User: The target is the transcription regulator PadR N-terminal domain-containing protein.

Target sequence: MKHDHRGEFEKRGGRGPRVFAPGDLKLLLLALIAEQPCHGYDLIRRIEGLFDGAYSPSPGVIYPTLTFLEESELISGDADGGKKRYTITDAGRLFLSEQAVALDGVRMRIDVSKRSLRGHDRPPEIHEAVHNLRHALHSHHGHWSPEEIVRVAALLNGTAQAIADGRDQ

Starting binder: QSFLDSLTPEERELFEAFMEMQADFDEYMEENDLDYEKDSDKVYKELLKMFKKFLKKFGENAVEFMEFLFSVEFEYYLEN

The predicted pose of the binder on its target:
């Protein structure tokens, strides 16, 4: 008999509550599919849209969760031009109606998190600049030559020093 | 890195392995010039292949594990 893996993680004491509760992702995906049948990548983009582009969930989390929802018969996936299109089932709609309060909680946590993600402690212009910098660093995809490491580290350290020096002047 | 300090050693190992898998997947997409919208079936199949390899190492209950990773991924993103 397989372990209840969720129970083991929930036993850790001394931590503050996580923003998303167990089961939130399943409810969110199910609700989105109920609003409009769609492909898996559409769901990633729709969740990103709920966060106004500030957060995009990993495909590695979304697609396996969709497989679970389909195996639980809460959604149905059909071939659509080489892609899998998901629609909610009657069982899925019933599950959503039974979890309406929990779903409201998910939507509220998203709204609160959106405000936090917009850089509560940074002006929008600075937040955007940091975002652009993060994208530039990710263009290396973990492949760093020694020369590129030295160059980029010098740029970053120099920028940090210049920012700090301006504050002290 | 206060978020990472809040994870148990097992949770940190899982999260770091997941981030490595994400980097490998991003590299696969770039090396093959793939587009999520145009190549979604191929992308989905490769992602599941990588994810199944990941799950053989870490867990028997994929759903509970995926819900944990979603929560951890989001909270890490909030701090970075």
């Amino acid at each position: 008999m397989k372990h209840d893996h969720r129970g083991e993680f929930e036993k850790r004491g001394g931590r503050g509550p996580r923003v998303f509760a167990p089961g939130d992702l399943k409810l969110l995906l199910l609700a989105l599919i109920a609003e409009q049948p769609c492909h898996g990548y559409d769901l990633i983009r729709r969740i990103e849209g709920l966060f106004d582009g500030a957060y995009s969930p990993s495909p590695g989390v979304i697609y396996p969760t969709l497989t679970f929802l389909e195996e639980s018969e809460l959604i149905s996936g059909d071939a659509d031009g080489g892609k899998k299109r998901y629609t909610i089932t009657d069982a899925g709609r019933l599950f959503l109606s039974e979890q309406a309060v929990a779903l409201d909680g998910v939507r509220m946590r998203i709204d609160v998190s959106k405000r936090s993600l917009r850089g509560h402690d940074r002006p929008p212009e600075i937040h955007e600049a940091v975002h652009n910098l993060r994208h530039a660093l990710h263009s290396h995809h973990g492949h760093w030559s020694p020369e590129e490491i030295v160059r980029v580290a010098a740029l970053l350290n120099g920028t940090a020093q210049a920012i700090a020096d301006g504050r002290d002047q | 890195q206060s978020f990472l300090d809040s994870l148990t050693p097992e949770e940190r190992e899982l999260f770091e392995a997941f981030m490595e898998m994400q980097a490998d997947f991003d590299e696969y997409m770039e090396e093959n010039d793939l587009d999520y919208e145009k190549d979604s079936d191929k992308v989905y199949k490769e992602l599941l292949k990588m994810f199944k390899k990941f799950l053989k190492k870490f867990g028997e209950n994929a759903v509970e594990f995926m819900e944990f990773l979603f929560s951890v991924e989001f909270e890490y993103y909030l701090e970075n």

Model: All structures and effects discussed here come from computation, not from experiment.

User: How would you characterise the impact of the binder mutation E11Q on the bound state?

Model: The bound state is predicted to be destabilised. E11, in the binder's first helix, lies against target F9 and forms a salt bridge with target R15. With glutamine, no reliable pose emerges. It keeps the shape but drops the charge, which suggests the charge matters.

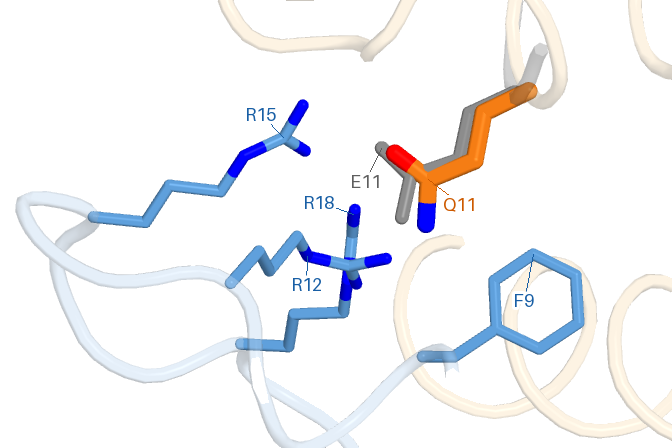
E11Q overlaid on the earlier pose, with the old side chain gray, the new one orange, and target F9, R12, R15 and R18 blue. These views use one predicted model apiece and draw its polar contacts as dashes; the description keeps to bonds found in a majority of the models.

User: Weaker or stronger: the binder with E75T?

Model: Neither, by prediction. In the third helix, E75 rests against target R18 and hydrogen-bonds to the backbone of target V19; the shorter threonine only grazes that loop. Binder E73 gains a hydrogen bond to target S58 while binder Q22 loses one. The E75 contacts appear dispensable.

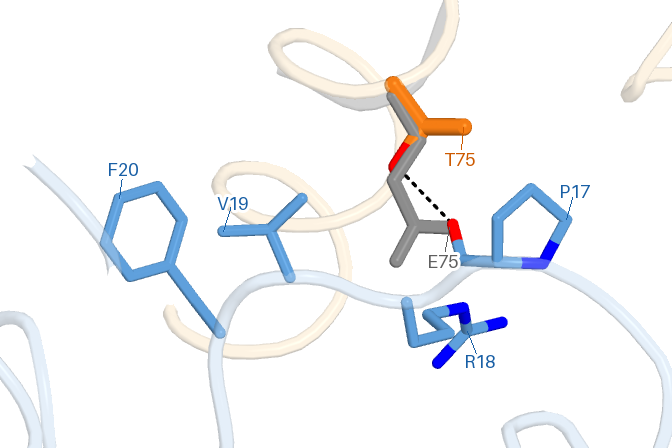
E75T beside target P17, R18, V19 and F20.

User: Would the E67L mutant outcompete the reference, our best design so far?

Model: Plausibly not; they look evenly matched in the model. E67, in the third helix, hydrogen-bonds to the backbone of target G23 and pairs with target K26. Leucine keeps only a contact with G23. New polar contacts from binder E11, Q22 and E73 may offset the loss.

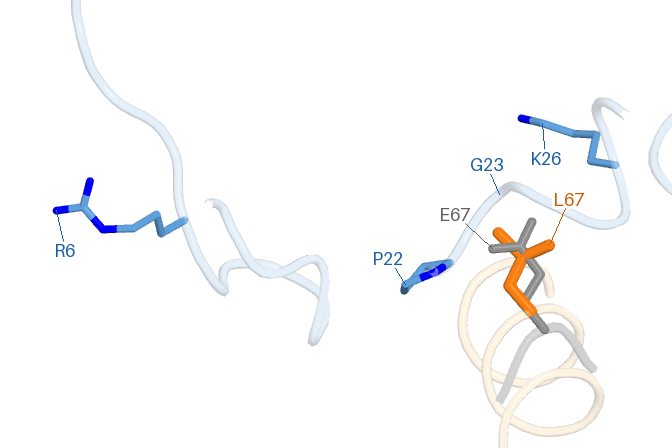
E67L with target R6, P22, G23 and K26.

User: Characterise the binding outcome of E11Y.

Model: Impaired binding is predicted, with no dependable pose. A ring could in principle suit target F9, but tyrosine cannot form the salt bridge to target R15. Both neutral replacements fare worse, pointing to a preference for an acid near these target arginines.

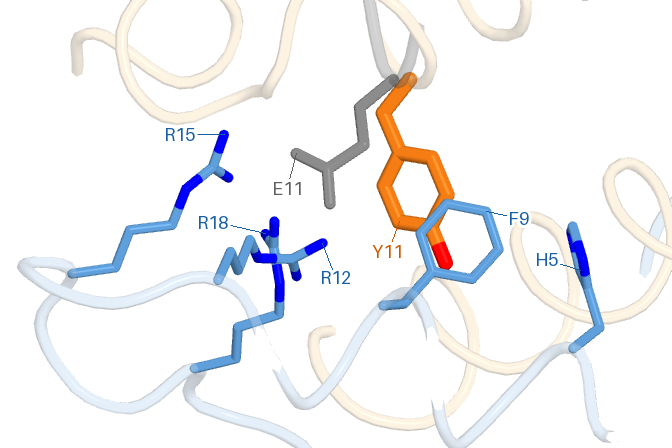
E11Y overlaid on the earlier pose, near target H5, F9, R12, R15 and R18.

User: Is binding lower or higher after F70Y?

Model: Lower, the prediction says. F70, in the third helix, nestles among target F20, L25 and V61, and the mutant's placement is uncertain. The added hydroxyl probably suits these hydrophobic surroundings poorly.

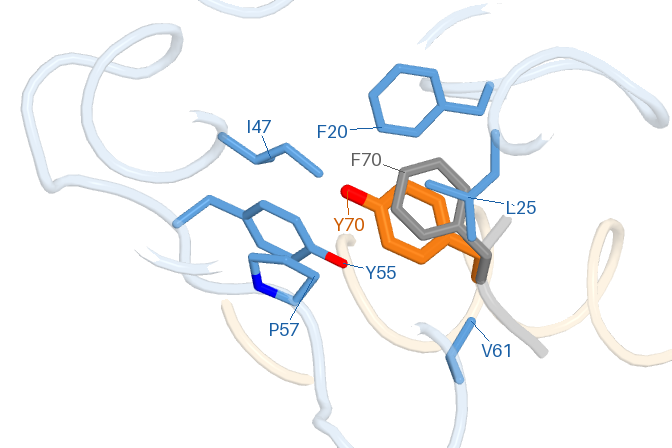
F70Y among target F20, L25, I47, Y55, P57 and V61.

User: Is the N61L mutant worse at binding than the reference?

Model: Yes, it is predicted to be worse, and its pose is unresolved. N61, in the third helix, has no consistent contact with the target, so the contacts don't explain this result.

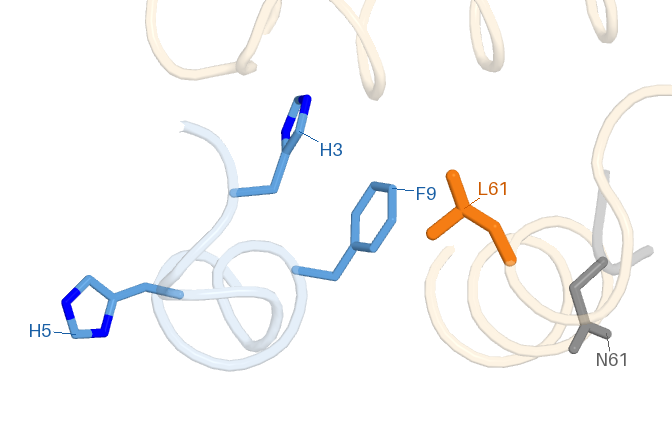
N61L with target H3, H5 and F9.

User: What does E73D do to the bound state?

Model: It greatly destabilises the modelled complex, leaving no trustworthy pose. E73, in the third helix, touches target S58 and hydrogen-bonds to its backbone. Aspartate has the same charge but is one carbon shorter, so reach is probably what counts.

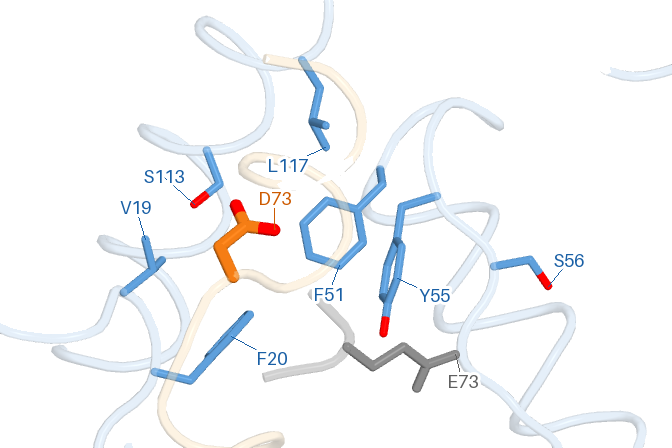
E73D overlaid on the earlier pose, with target V19, F20, F51, Y55, S56, S113 and L117.

User: Weaker or stronger with F51I in the binder?

Model: Weaker, as computed. Binder F51, in the second helix, leans on target P64, and isoleucine gives no clear docking arrangement. Aromatic rings stack well against proline, which a smaller, branched side chain may be unable to imitate.

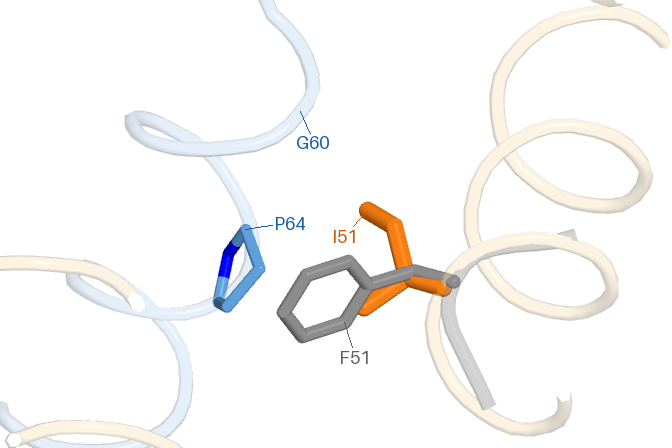
F51I beside target G60 and P64.

User: Would the binder's F51Y mutant outcompete the reference?

Model: Yes, the prediction suggests it would, and it becomes the reference. Where phenylalanine meets target P64, tyrosine meets target G60. Binder A62 gains contact with target F68 and binder E67 with target L25, while binder S40 leaves target K83. Taken with isoleucine, this suggests that a ring suits the site and that the longer one seats the binder better.

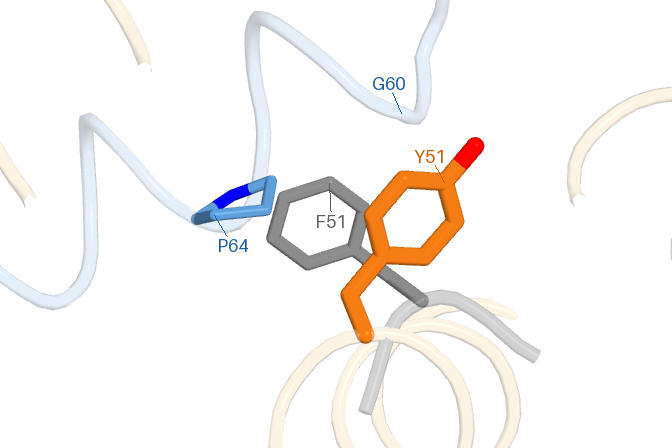
F51Y beside target G60 and P64.

User: How does binding fare with M66I?

Model: It is predicted to be severely impaired, with no credible pose. From the third helix, M66 spans target V61, P64 and F68. Flexible methionine can follow that helical surface, whereas isoleucine is probably too short and stiff.

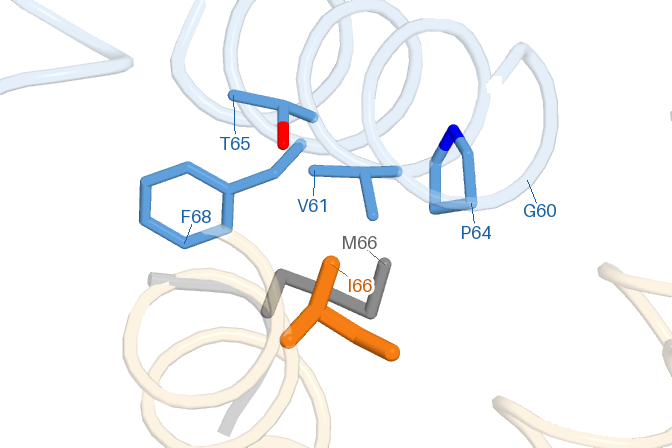
M66I facing target G60, V61, P64, T65 and F68.

User: Is binding lower or higher after F18L?

Model: Much lower in the prediction, which cannot place the mutant reliably. F18, in the first helix, covers target G60 and V61. Glycine leaves the backbone exposed, and a flat ring likely covers it better than leucine can.

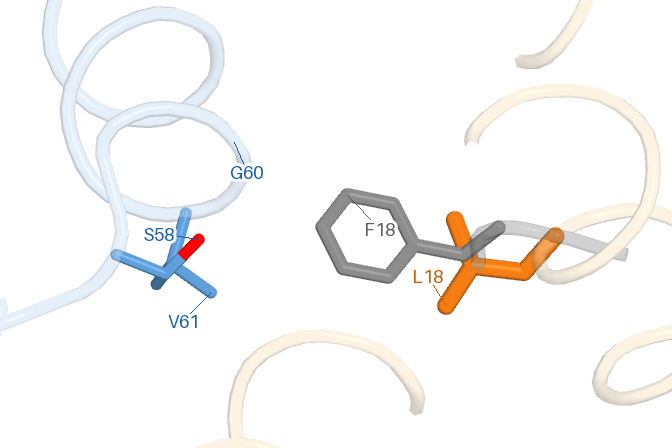
F18L near target S58, G60 and V61.

User: Is E67K worse at binding than the reference?

Model: Yes, far worse by prediction, with no settled pose. In the current reference, E67 hydrogen-bonds to the backbone of target G23, L25 and K26 at the start of a helix, where negative charge is generally welcome. Neutral leucine is tolerated in the starting design, so the likely problem is placing a positive charge there, close to target K26.

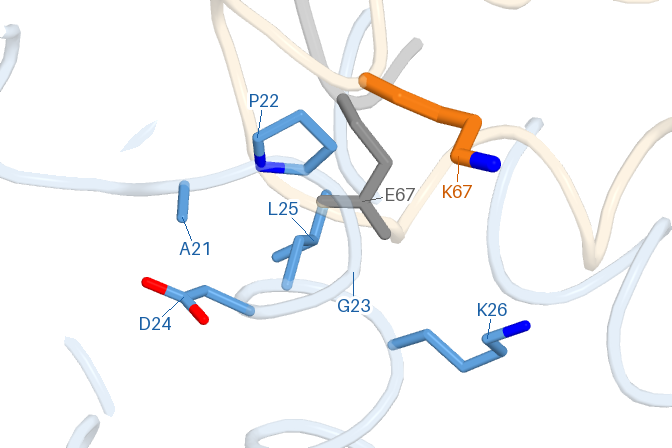
E67K overlaid on the earlier pose, beside target A21, P22, G23, D24, L25 and K26.

User: How would you characterise the impact of E37I on the bound state?

Model: The computed bound state is strongly destabilised and its geometry uncertain. E37, in the loop before the second helix, touches target Y41, forms a salt bridge with target R45, and hydrogen-bonds through its backbone to target K83. Isoleucine removes the charge pairing and may also distort the loop.

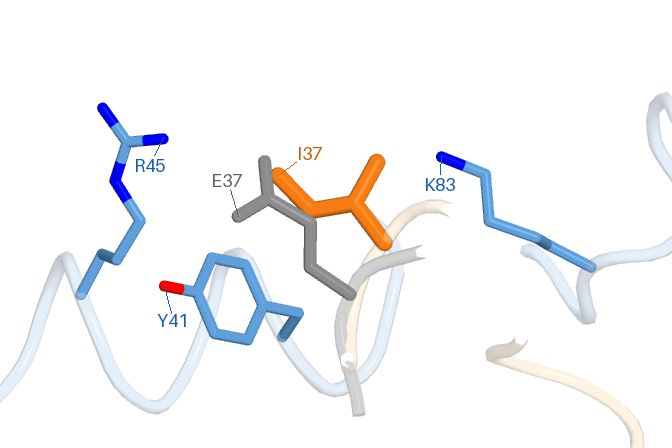
E37I with target Y41, R45 and K83.

User: Weaker or stronger: the binder with L48F?

Model: Much weaker, according to the model, which finds no convincing pose. L48, in the second helix, sits against target P64. Although a ring suits binder position 51 near the same proline, here it may be too bulky.

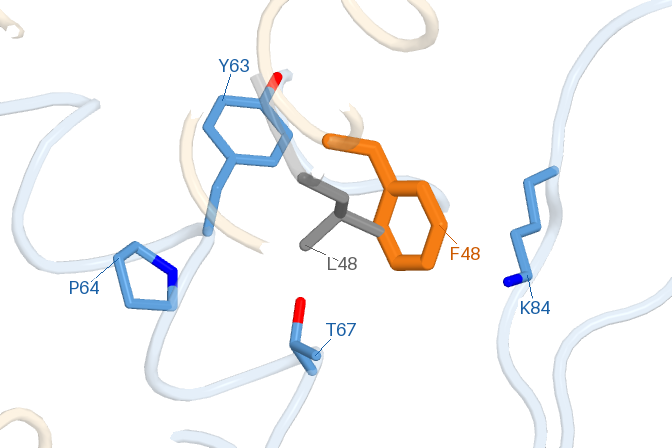
L48F near target Y63, P64, T67 and K84.

User: Would Q1E outcompete the reference?

Model: Plausibly not; the predictions are about level. Neither residue makes lasting contact with the target from the binder's N-terminus, so the added charge presumably has no partner.

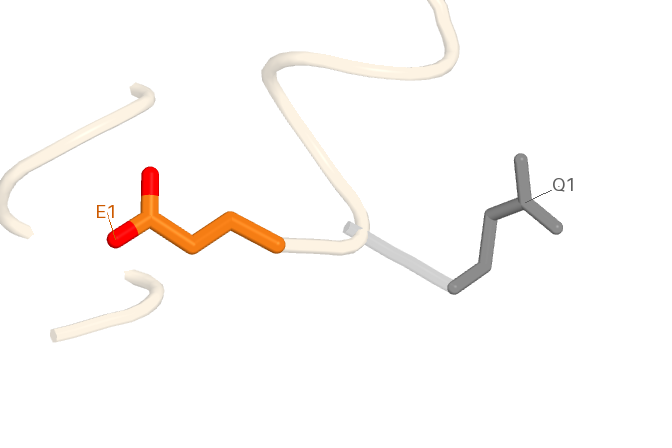
Q1E with the old binder overlaid on the new pose, and no target residue close enough to draw.

User: Characterise the binding outcome of V63E.

Model: Greatly improved binding is predicted, and this becomes the reference, retaining F51Y. V63, in the third helix, touches target F68. Glutamate preserves that contact and adds a salt bridge to target K26, the likely source of the gain. Binder S40 and Y44 also pick up contacts with target K83 and K84 respectively, while binder Q22 trades its hydrogen bond to target S58 for simple contact.

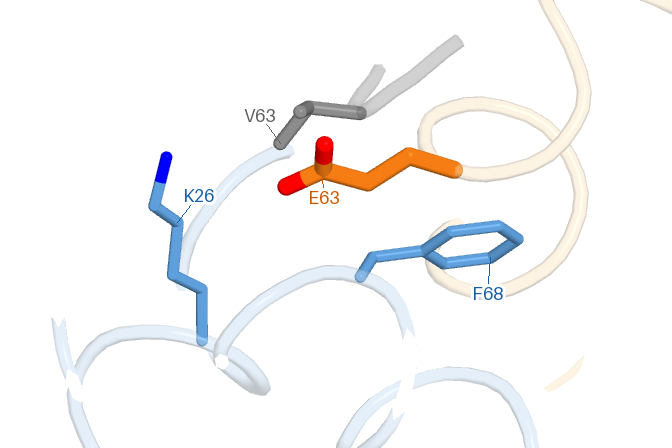
V63E with target K26 and F68.

User: Is binding lower or higher after Y44Q?

Model: Predicted binding is higher, so this mutation joins the other two in the reference. Y44, in the second helix, lies against target Y63 and K84 and hydrogen-bonds to target T67. Glutamine stays against Y63 but hydrogen-bonds to target Y86 instead, and binder S71 loses a contact with target F20. The slimmer, flexible amide may fit better between the target's helix and strand.

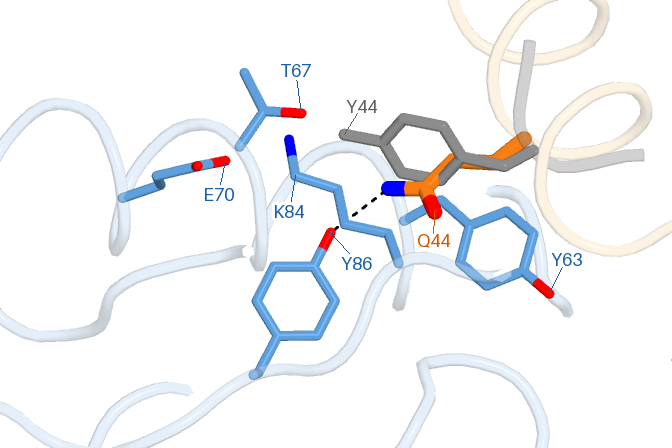
Y44Q among target Y63, T67, E70, K84 and Y86.

User: Is D41E worse at binding than the reference?

Model: No, they are predicted to be comparable, and the reference stands. D41, in the second helix, only brushes target G82, K83 and K84. Glutamate settles against G82 with a hydrogen bond between the backbones, and binder S71 regains target F20. These extra contacts bring no evident gain.

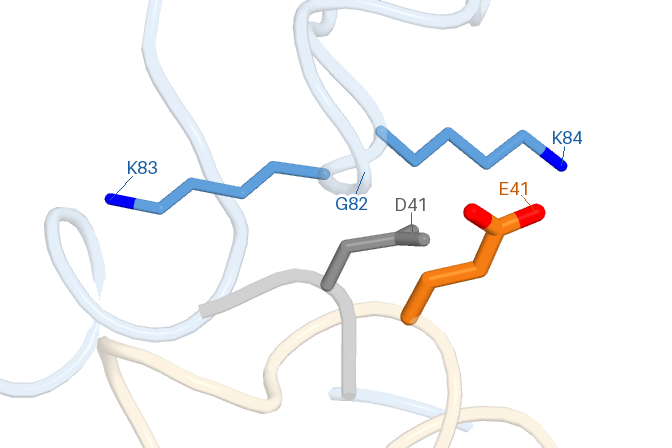
D41E beside target G82, K83 and K84.

User: Which design is best overall?

Model: The one carrying F51Y, V63E and Y44Q. It is predicted to bind far better than the starting design, and its interface is modelled with confidence.

Final binder: QSFLDSLTPEERELFEAFMEMQADFDEYMEENDLDYEKDSDKVQKELLKMYKKFLKKFGENAEEFMEFLFSVEFEYYLEN

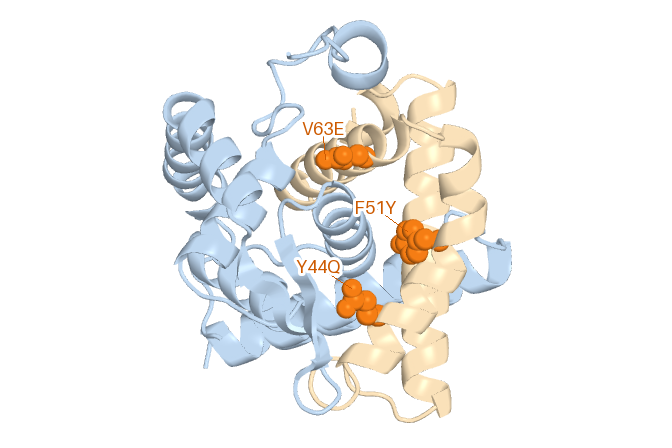
The final complex, with the target pale blue, the binder pale orange, and the side chains that differ from the start as orange spheres.

User: What does this target want from a binder?

Model: The predictions favor closely fitted side chains along the target helix from G60 to F68: on the binder, a ring at 18, leucine at 48, tyrosine at 51 and methionine at 66. Binder position 70 prefers phenylalanine against target F20, L25 and V61. Binder F74, Y77 and L78 extend this hydrophobic surface toward target Y55 and L117, though no mutant tests them.

Around that core, they favor binder glutamates: 11 near the target's arginine-rich N-terminal region, 37 against target R45, 63 against target K26, and 73 reaching target S58. Glutamine at binder position 44 suits target Y63 and Y86. Binder positions 1, 41 and 75 tolerate the replacements tried, and 67 accepts leucine.

On the binder, the predictions argue against neutralising 11 or 37, shortening 73, or putting lysine at 67. They also disfavor a hydroxyl at 70, a ring at 48, branched aliphatic replacements at 18, 51 and 66, and, for reasons the contacts leave open, leucine at 61.